# An antibody Fv against a Suillus DRBM domain-containing protein

The starting design is an antibody Fv modelled against a DRBM domain-containing protein from the fungus Suillus. All structures and binding effects here are computed estimates that only experiments could confirm. Numbering is sequential along each chain.

Target: MSRYTIALNNHYQSRRRLHAVTWAEVQSGPPHALSWTMTCKVEGEVISTATANQKGVAKEEAARIACERLGIN

Starting design: VH: QVQLVQSGAEVKKPGASVKVSCKASGYDLTKKIIHWVRQAPGQGLEWMGETTPVLSKPTYNEKFKGKATMTRDTSTSTAYMELSSLRSEDTAVYYCTIEGGGGKGLEYWGQGTLVTVSS VL: DIVMTQTPLSLSVTPGQPASISCRSSQSVVDISGDNLLEWYLQKPGQSPKLLIYKASNRASGVPDRFSGSGSGTGFTLKISRVEAEDVGVYYCFQAFGETPTFGGGTKLEIK

Heavy-chain CDR-H2 lies against the target's Val42, Ile47, Arg69 and Leu70 and hydrogen-bonds to its Glu45. Heavy-chain Glu50 and Glu99 form salt bridges with target Arg15, while heavy-chain Lys31 pairs with target Glu68. Light-chain CDR-L1 meets the target helix at Asn10 and Gln13, and CDR-L3 follows the adjoining loop from Ser14 onward.

## Design 1

Heavy-chain Pro53Leu makes predicted binding much weaker than in the starting design. The CDR-H2 proline rests on target Leu70, but with leucine no reliable pose emerges. Leucine is also hydrophobic, so the ring's compactness or backbone restraint may be what matters.

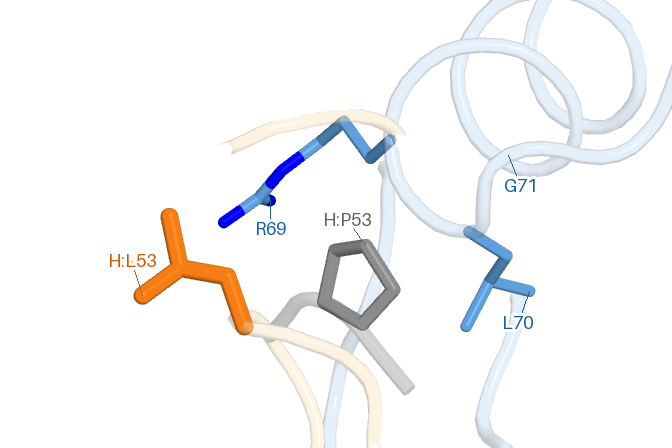
Heavy-chain Pro53Leu near target Arg69, Leu70 and Gly71, with the old side chain gray, the new one orange and target residues blue. In every panel, a dashed line is a polar contact in that particular model; a bond that most other predictions lack is treated as absent in the text.

## Design 2

Heavy-chain Thr59Ile + light-chain Asp31Asn outperforms the starting design in silico. In CDR-H2, threonine's hydrogen bond to target His19 gives way to isoleucine packing against target Arg15 and Arg17, whose long stems offer nonpolar surface. Position 31 in CDR-L1 only grazes the target with either residue.

Elsewhere, heavy-chain Leu55 gains contact with target Glu45, and light-chain Ile32 a backbone hydrogen bond to target Gln13. Target Arg16 loses its salt bridge to heavy-chain Glu50 but packs against light-chain Glu99. Neither swap can be credited alone, and both carry forward in the best design so far.

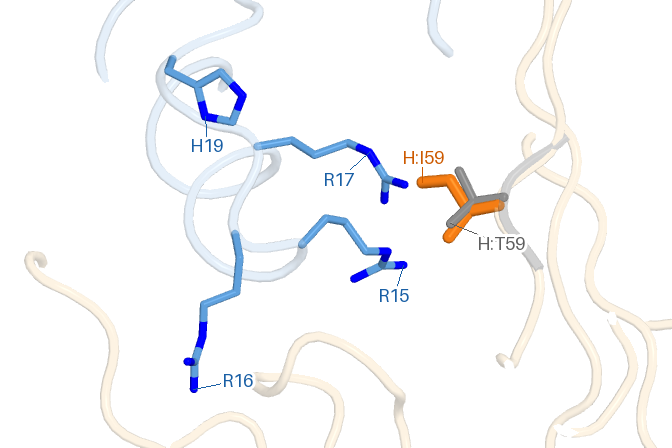
Heavy-chain Thr59Ile with target Arg15, Arg16, Arg17 and His19.

## Design 3

With heavy-chain Pro53Tyr + light-chain Gly98Leu, predicted binding is far weaker than in design 2, and the pose becomes uncertain. Besides removing the proline from target Leu70, this enlarges a CDR-L3 glycine that brushes target Ser14 and Arg16. Design 1 suggests that losing the proline could suffice, though either swap may contribute.

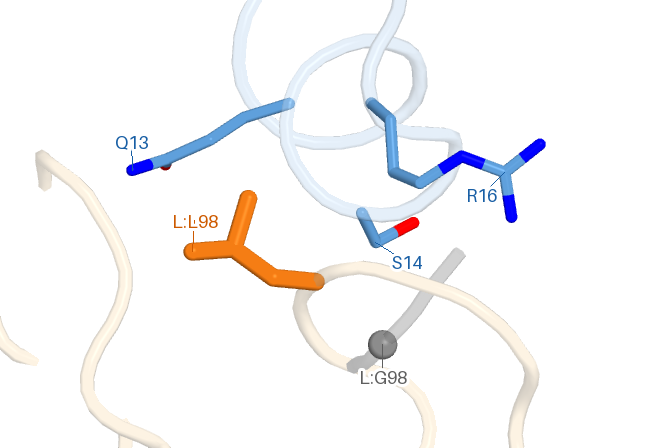
Light-chain Gly98Leu with target Gln13, Ser14 and Arg16.

## Design 4

Heavy-chain Leu55Gly underperforms design 2 by a wide margin in silico. The leucine covers target Val42, Glu45 and Leu70, and without it the Fv cannot be placed with confidence. Glycine probably leaves this largely nonpolar patch unfilled and loosens CDR-H2.

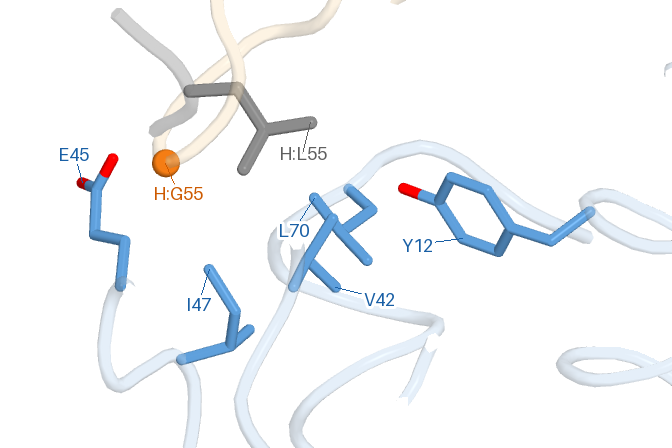
Heavy-chain Leu55Gly with target Tyr12, Val42, Glu45, Ile47 and Leu70.

## Design 5

Light-chain Gly98Glu gives weaker predicted binding than design 2. Although opposite in charge to target Arg16, the glutamate only skims it, and the slight contact with target Ser14 disappears. Heavy-chain Ile33 and Leu55 also lose their packing on target Gly71 and Glu45, respectively, hinting that the whole Fv shifts.

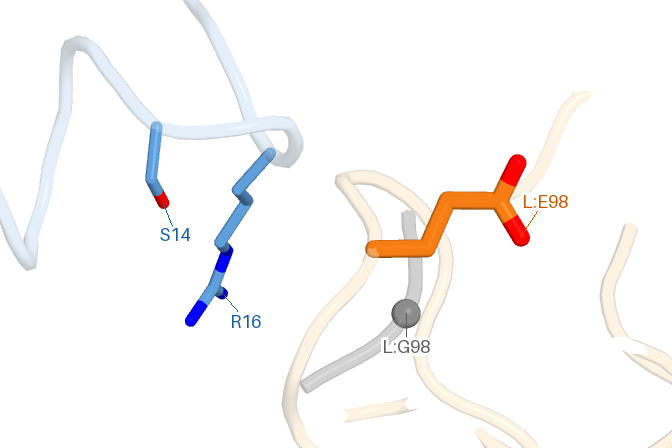
Light-chain Gly98Glu with target Ser14 and Arg16.

## Design 6

Heavy-chain Lys57Ser performs about as well as design 2 in silico and is not kept. This CDR-H2 lysine scarcely reaches target Glu45, and serine makes no lasting contact, so the position seems peripheral. Heavy-chain Lys31 loses its salt bridge to target Glu68, and heavy-chain Ile33 its contact with target Gly71, at no evident net cost.

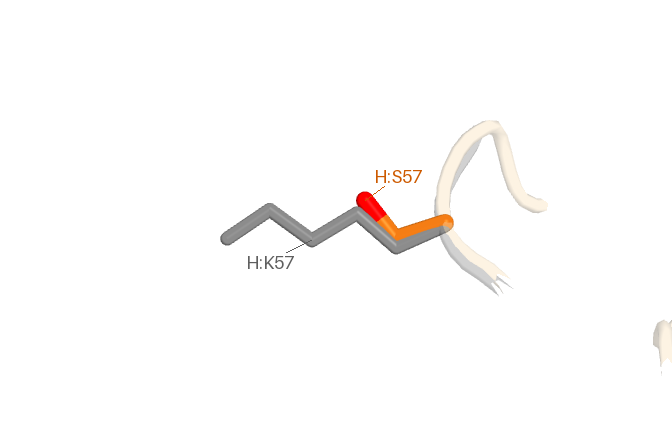
Heavy-chain Lys57Ser, with no target residue close enough to be drawn.

## Design 7

After heavy-chain Ile33Lys, predicted binding is much weaker than in design 2. The CDR-H1 isoleucine sits against target Gly71, whereas lysine yields no dependable pose. A long, charged side chain is probably hard to accommodate in this close nonpolar contact.

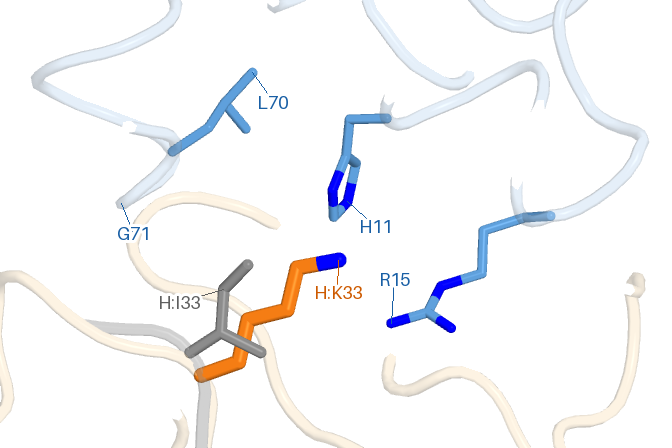
Heavy-chain Ile33Lys with target His11, Arg15, Leu70 and Gly71.

## Design 8

Heavy-chain Ser56Tyr heavily underperforms design 2 in silico. The CDR-H2 serine hydrogen-bonds to target Glu45 through both backbone and side chain, and replacing it leaves the pose unresolved. Tyrosine also has a hydroxyl, but likely holds it too far out to reproduce that arrangement.

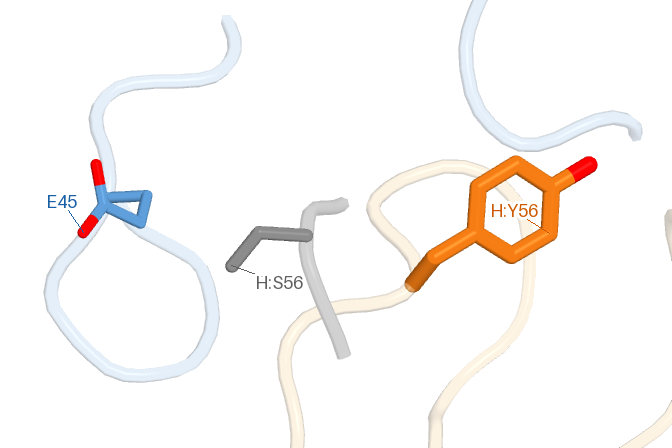
Heavy-chain Ser56Tyr with target Glu45.

## Design 9

For heavy-chain Ser56Tyr + light-chain Gly98Ala, predicted binding is far weaker than in design 2, again without a trustworthy pose. The tyrosine alone is enough for this, so little can be learned about adding a methyl group near target Ser14 and Arg16.

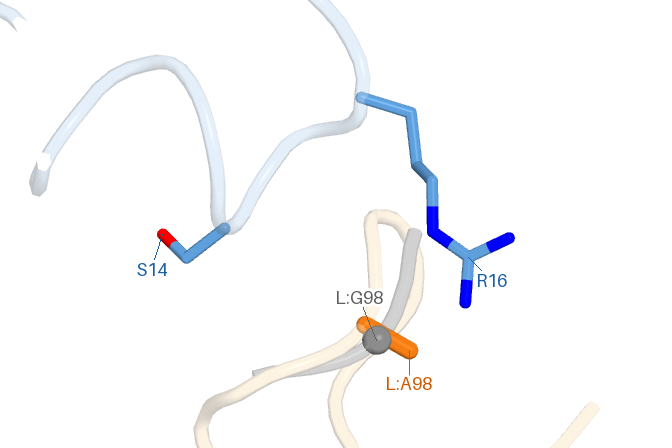
Light-chain Gly98Ala, laid onto the earlier design's pose, with target Ser14 and Arg16.

## Design 10

Heavy-chain Leu55Tyr makes predicted binding much weaker than in design 2. No convincing pose replaces the leucine's fit against target Val42, Glu45 and Leu70. Since glycine also fares badly, this patch appears to need a medium-sized aliphatic side chain.

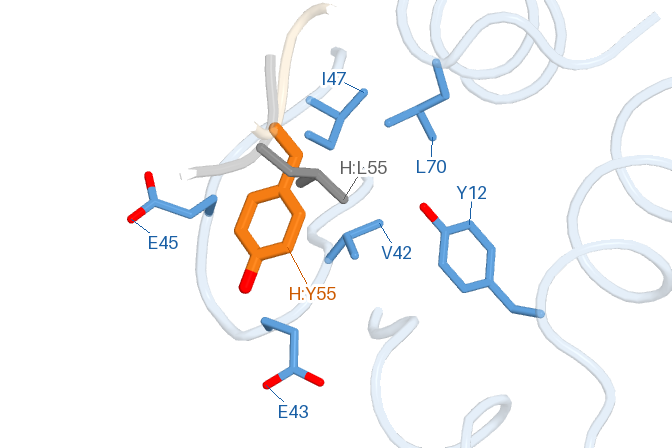
Heavy-chain Leu55Tyr with target Tyr12, Val42, Glu43, Glu45, Ile47 and Leu70.

## Design 11

Heavy-chain Ile59Gln + light-chain Ile32Val leaves predicted binding about unchanged, so design 2 remains the best design so far. Glutamine trades packing on target Arg15 and Arg17 for a hydrogen bond to Arg17. Valine still leans on target Gln13 but lacks the backbone hydrogen bond, and light-chain Glu99 loses its packing on target Arg16. The swaps may each be neutral, or may offset one another.

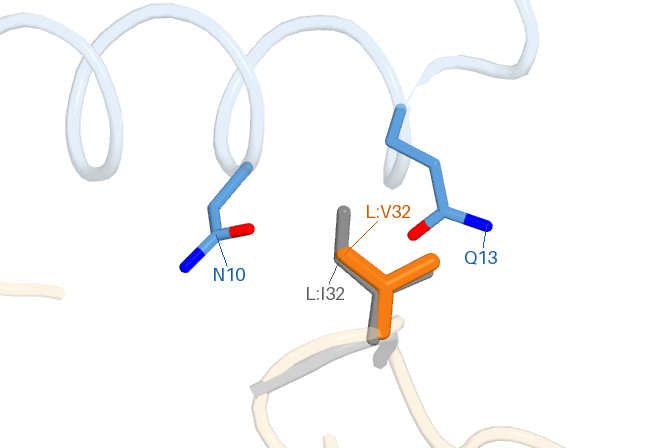
Light-chain Ile32Val with target Asn10 and Gln13.

## Design 12

Light-chain Phe97Thr underperforms design 2 in silico. The CDR-L3 ring lies against target Gln13 and Ser14, while threonine only just reaches Ser14. Even this polar surface seems to benefit from a broad side chain covering it.

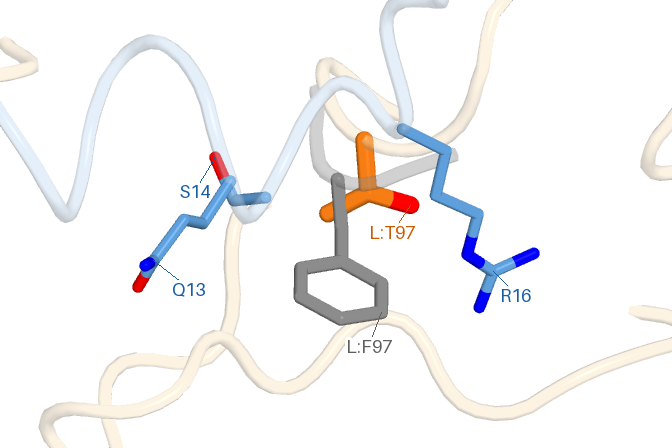
Light-chain Phe97Thr with target Gln13, Ser14 and Arg16.

## Design 13

With heavy-chain Thr52Trp + light-chain Glu99Tyr, predicted binding is far weaker than in design 2. The original residues pack against target Leu70 and Arg16, respectively, and the aromatic pair gives no credible pose. Crowding is plausible, but it cannot be assigned to either swap.

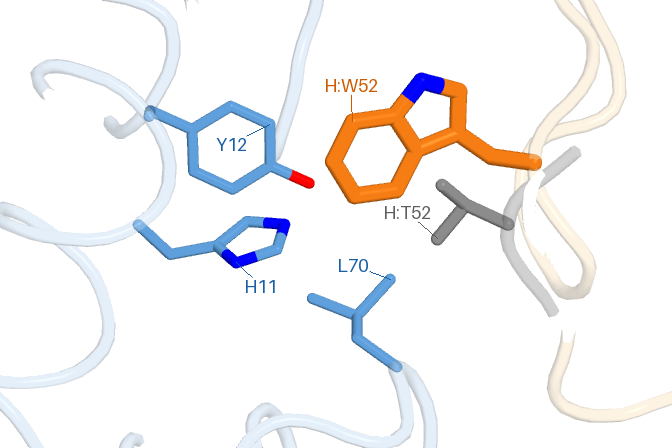
Heavy-chain Thr52Trp with target His11, Tyr12 and Leu70.

## Design 14

Light-chain Ile32Phe gives stronger predicted binding than design 2. Phenylalanine keeps both the backbone hydrogen bond and the packing with target Gln13, and also reaches target Leu18. The larger ring probably covers more nonpolar surface without disturbing CDR-L1. The swap is kept, making this the best design so far.

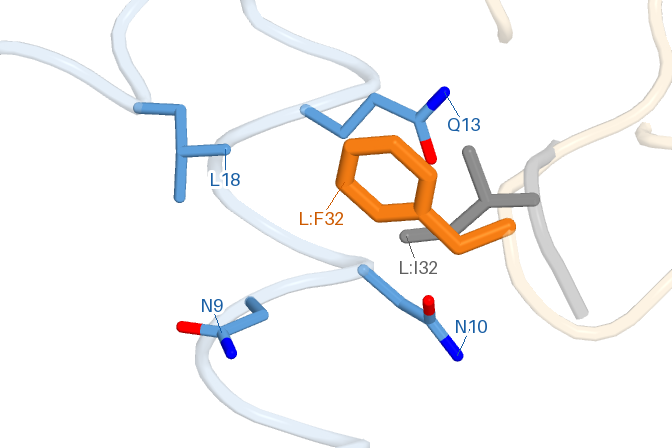
Light-chain Ile32Phe with target Asn9, Asn10, Gln13 and Leu18.

## Design 15

Light-chain Leu37Phe + Gly98Arg underperforms design 14 severely in silico, and no pose is well supported. Both original residues lightly touch target Ser14, and the glycine also borders target Arg16. Added bulk or repulsion between the arginines could be responsible, but the effects cannot be separated.

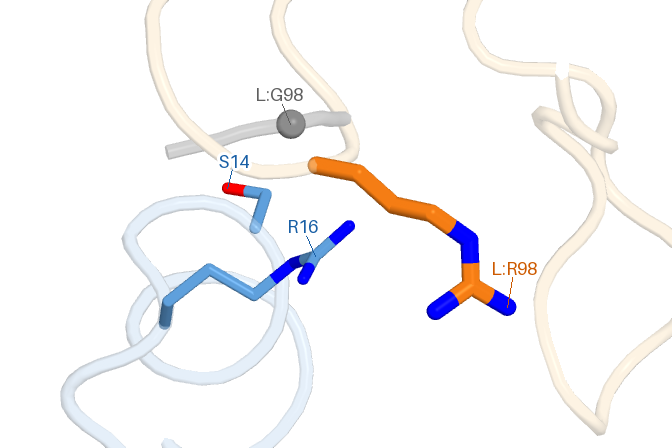
Light-chain Gly98Arg, laid onto the earlier design's pose, with target Ser14 and Arg16.

## Design 16

Light-chain Ser33Asn makes predicted binding much weaker than in design 14. The CDR-L1 serine hydrogen-bonds to target Asn10, which the longer asparagine merely brushes. Heavy-chain Ile59 also loses its packing on target Arg15, as does light-chain Glu99 on target Arg16. New backbone hydrogen bonds from light-chain Phe97 and Gly98 to target Arg15 apparently do not compensate.

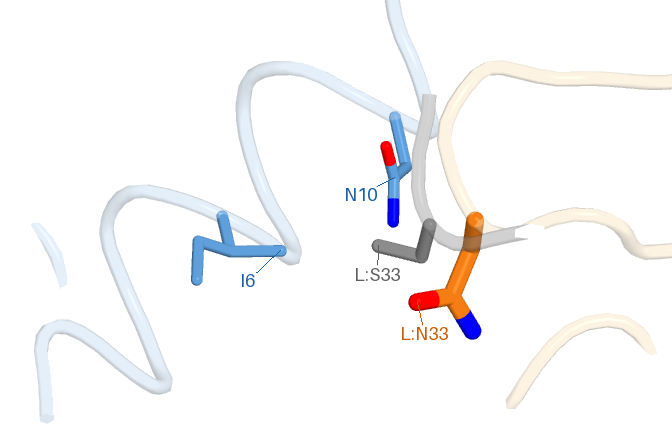
Light-chain Ser33Asn with target Ile6 and Asn10.

## Design 17

Light-chain Leu37Asn outperforms design 14 in silico and is kept. The CDR-L1 leucine grazes target Ser14, while asparagine makes no persistent contact, so the benefit is probably indirect. Target Arg15 gains backbone hydrogen bonds with light-chain Ala96 and Phe97 and packs against heavy-chain Glu50, though it loses its salt bridge to heavy-chain Glu99. Light-chain Glu99 stops packing on target Arg16. Asparagine may let CDR-L3 settle differently against the target loop.

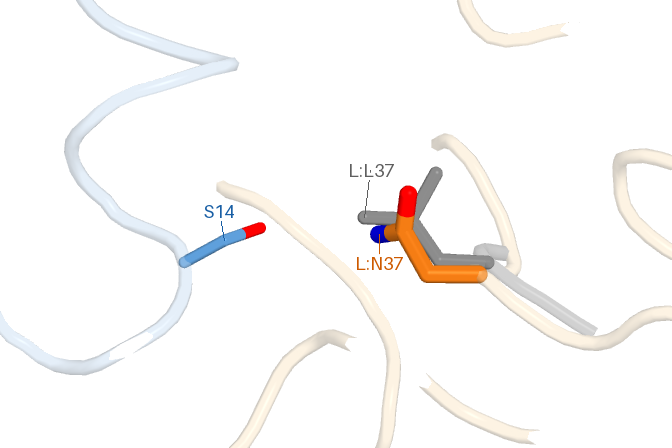
Light-chain Leu37Asn with target Ser14.

## What this target wants from a binder

Design 17 is the best overall, combining heavy-chain Thr59Ile with light-chain Asp31Asn + Ile32Phe + Leu37Asn. Its predicted binding is much stronger than that of the starting design, and its interface is modelled with confidence.

Final design: VH: QVQLVQSGAEVKKPGASVKVSCKASGYDLTKKIIHWVRQAPGQGLEWMGETTPVLSKPIYNEKFKGKATMTRDTSTSTAYMELSSLRSEDTAVYYCTIEGGGGKGLEYWGQGTLVTVSS VL: DIVMTQTPLSLSVTPGQPASISCRSSQSVVNFSGDNNLEWYLQKPGQSPKLLIYKASNRASGVPDRFSGSGSGTGFTLKISRVEAEDVGVYYCFQAFGETPTFGGGTKLEIK

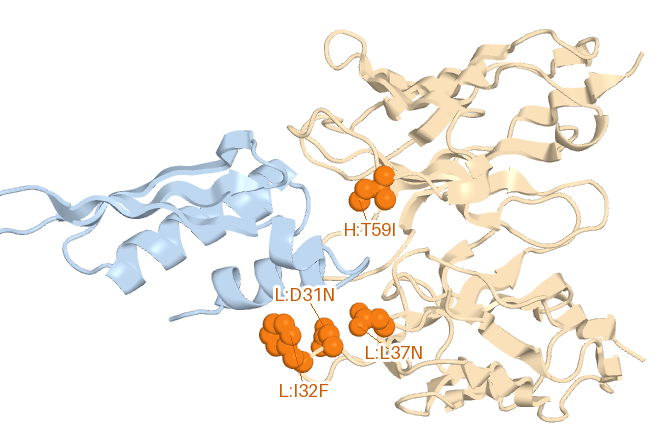
The whole final complex, with the target pale blue, the binder pale orange and side chains that differ from the start as orange spheres.

On the heavy chain, the predictions favor a closely fitted CDR-H2: rigid Pro53 against target Leu70, aliphatic Leu55 across target Val42 and Leu70, and small Ser56 hydrogen-bonding to target Glu45. Position 33 prefers nonpolar isoleucine to lysine, whereas positions 57 and 59 appear more tolerant.

On the light chain, they favor aromatic rings at 32 and 97 against target Gln13, a short hydroxyl side chain at 33 for target Asn10, and asparagine over leucine at 37. Glycine remains the best-supported choice at 98, though only glutamate is tested alone. Target Arg15 is held by the CDR-L3 backbone and a salt bridge from heavy-chain Glu50.

The predictions argue against enlarging heavy-chain positions 53, 55 and 56 or light-chain position 33, stripping side-chain surface from heavy-chain Leu55 or light-chain Phe97, and adding a charge merely because an opposite one lies nearby.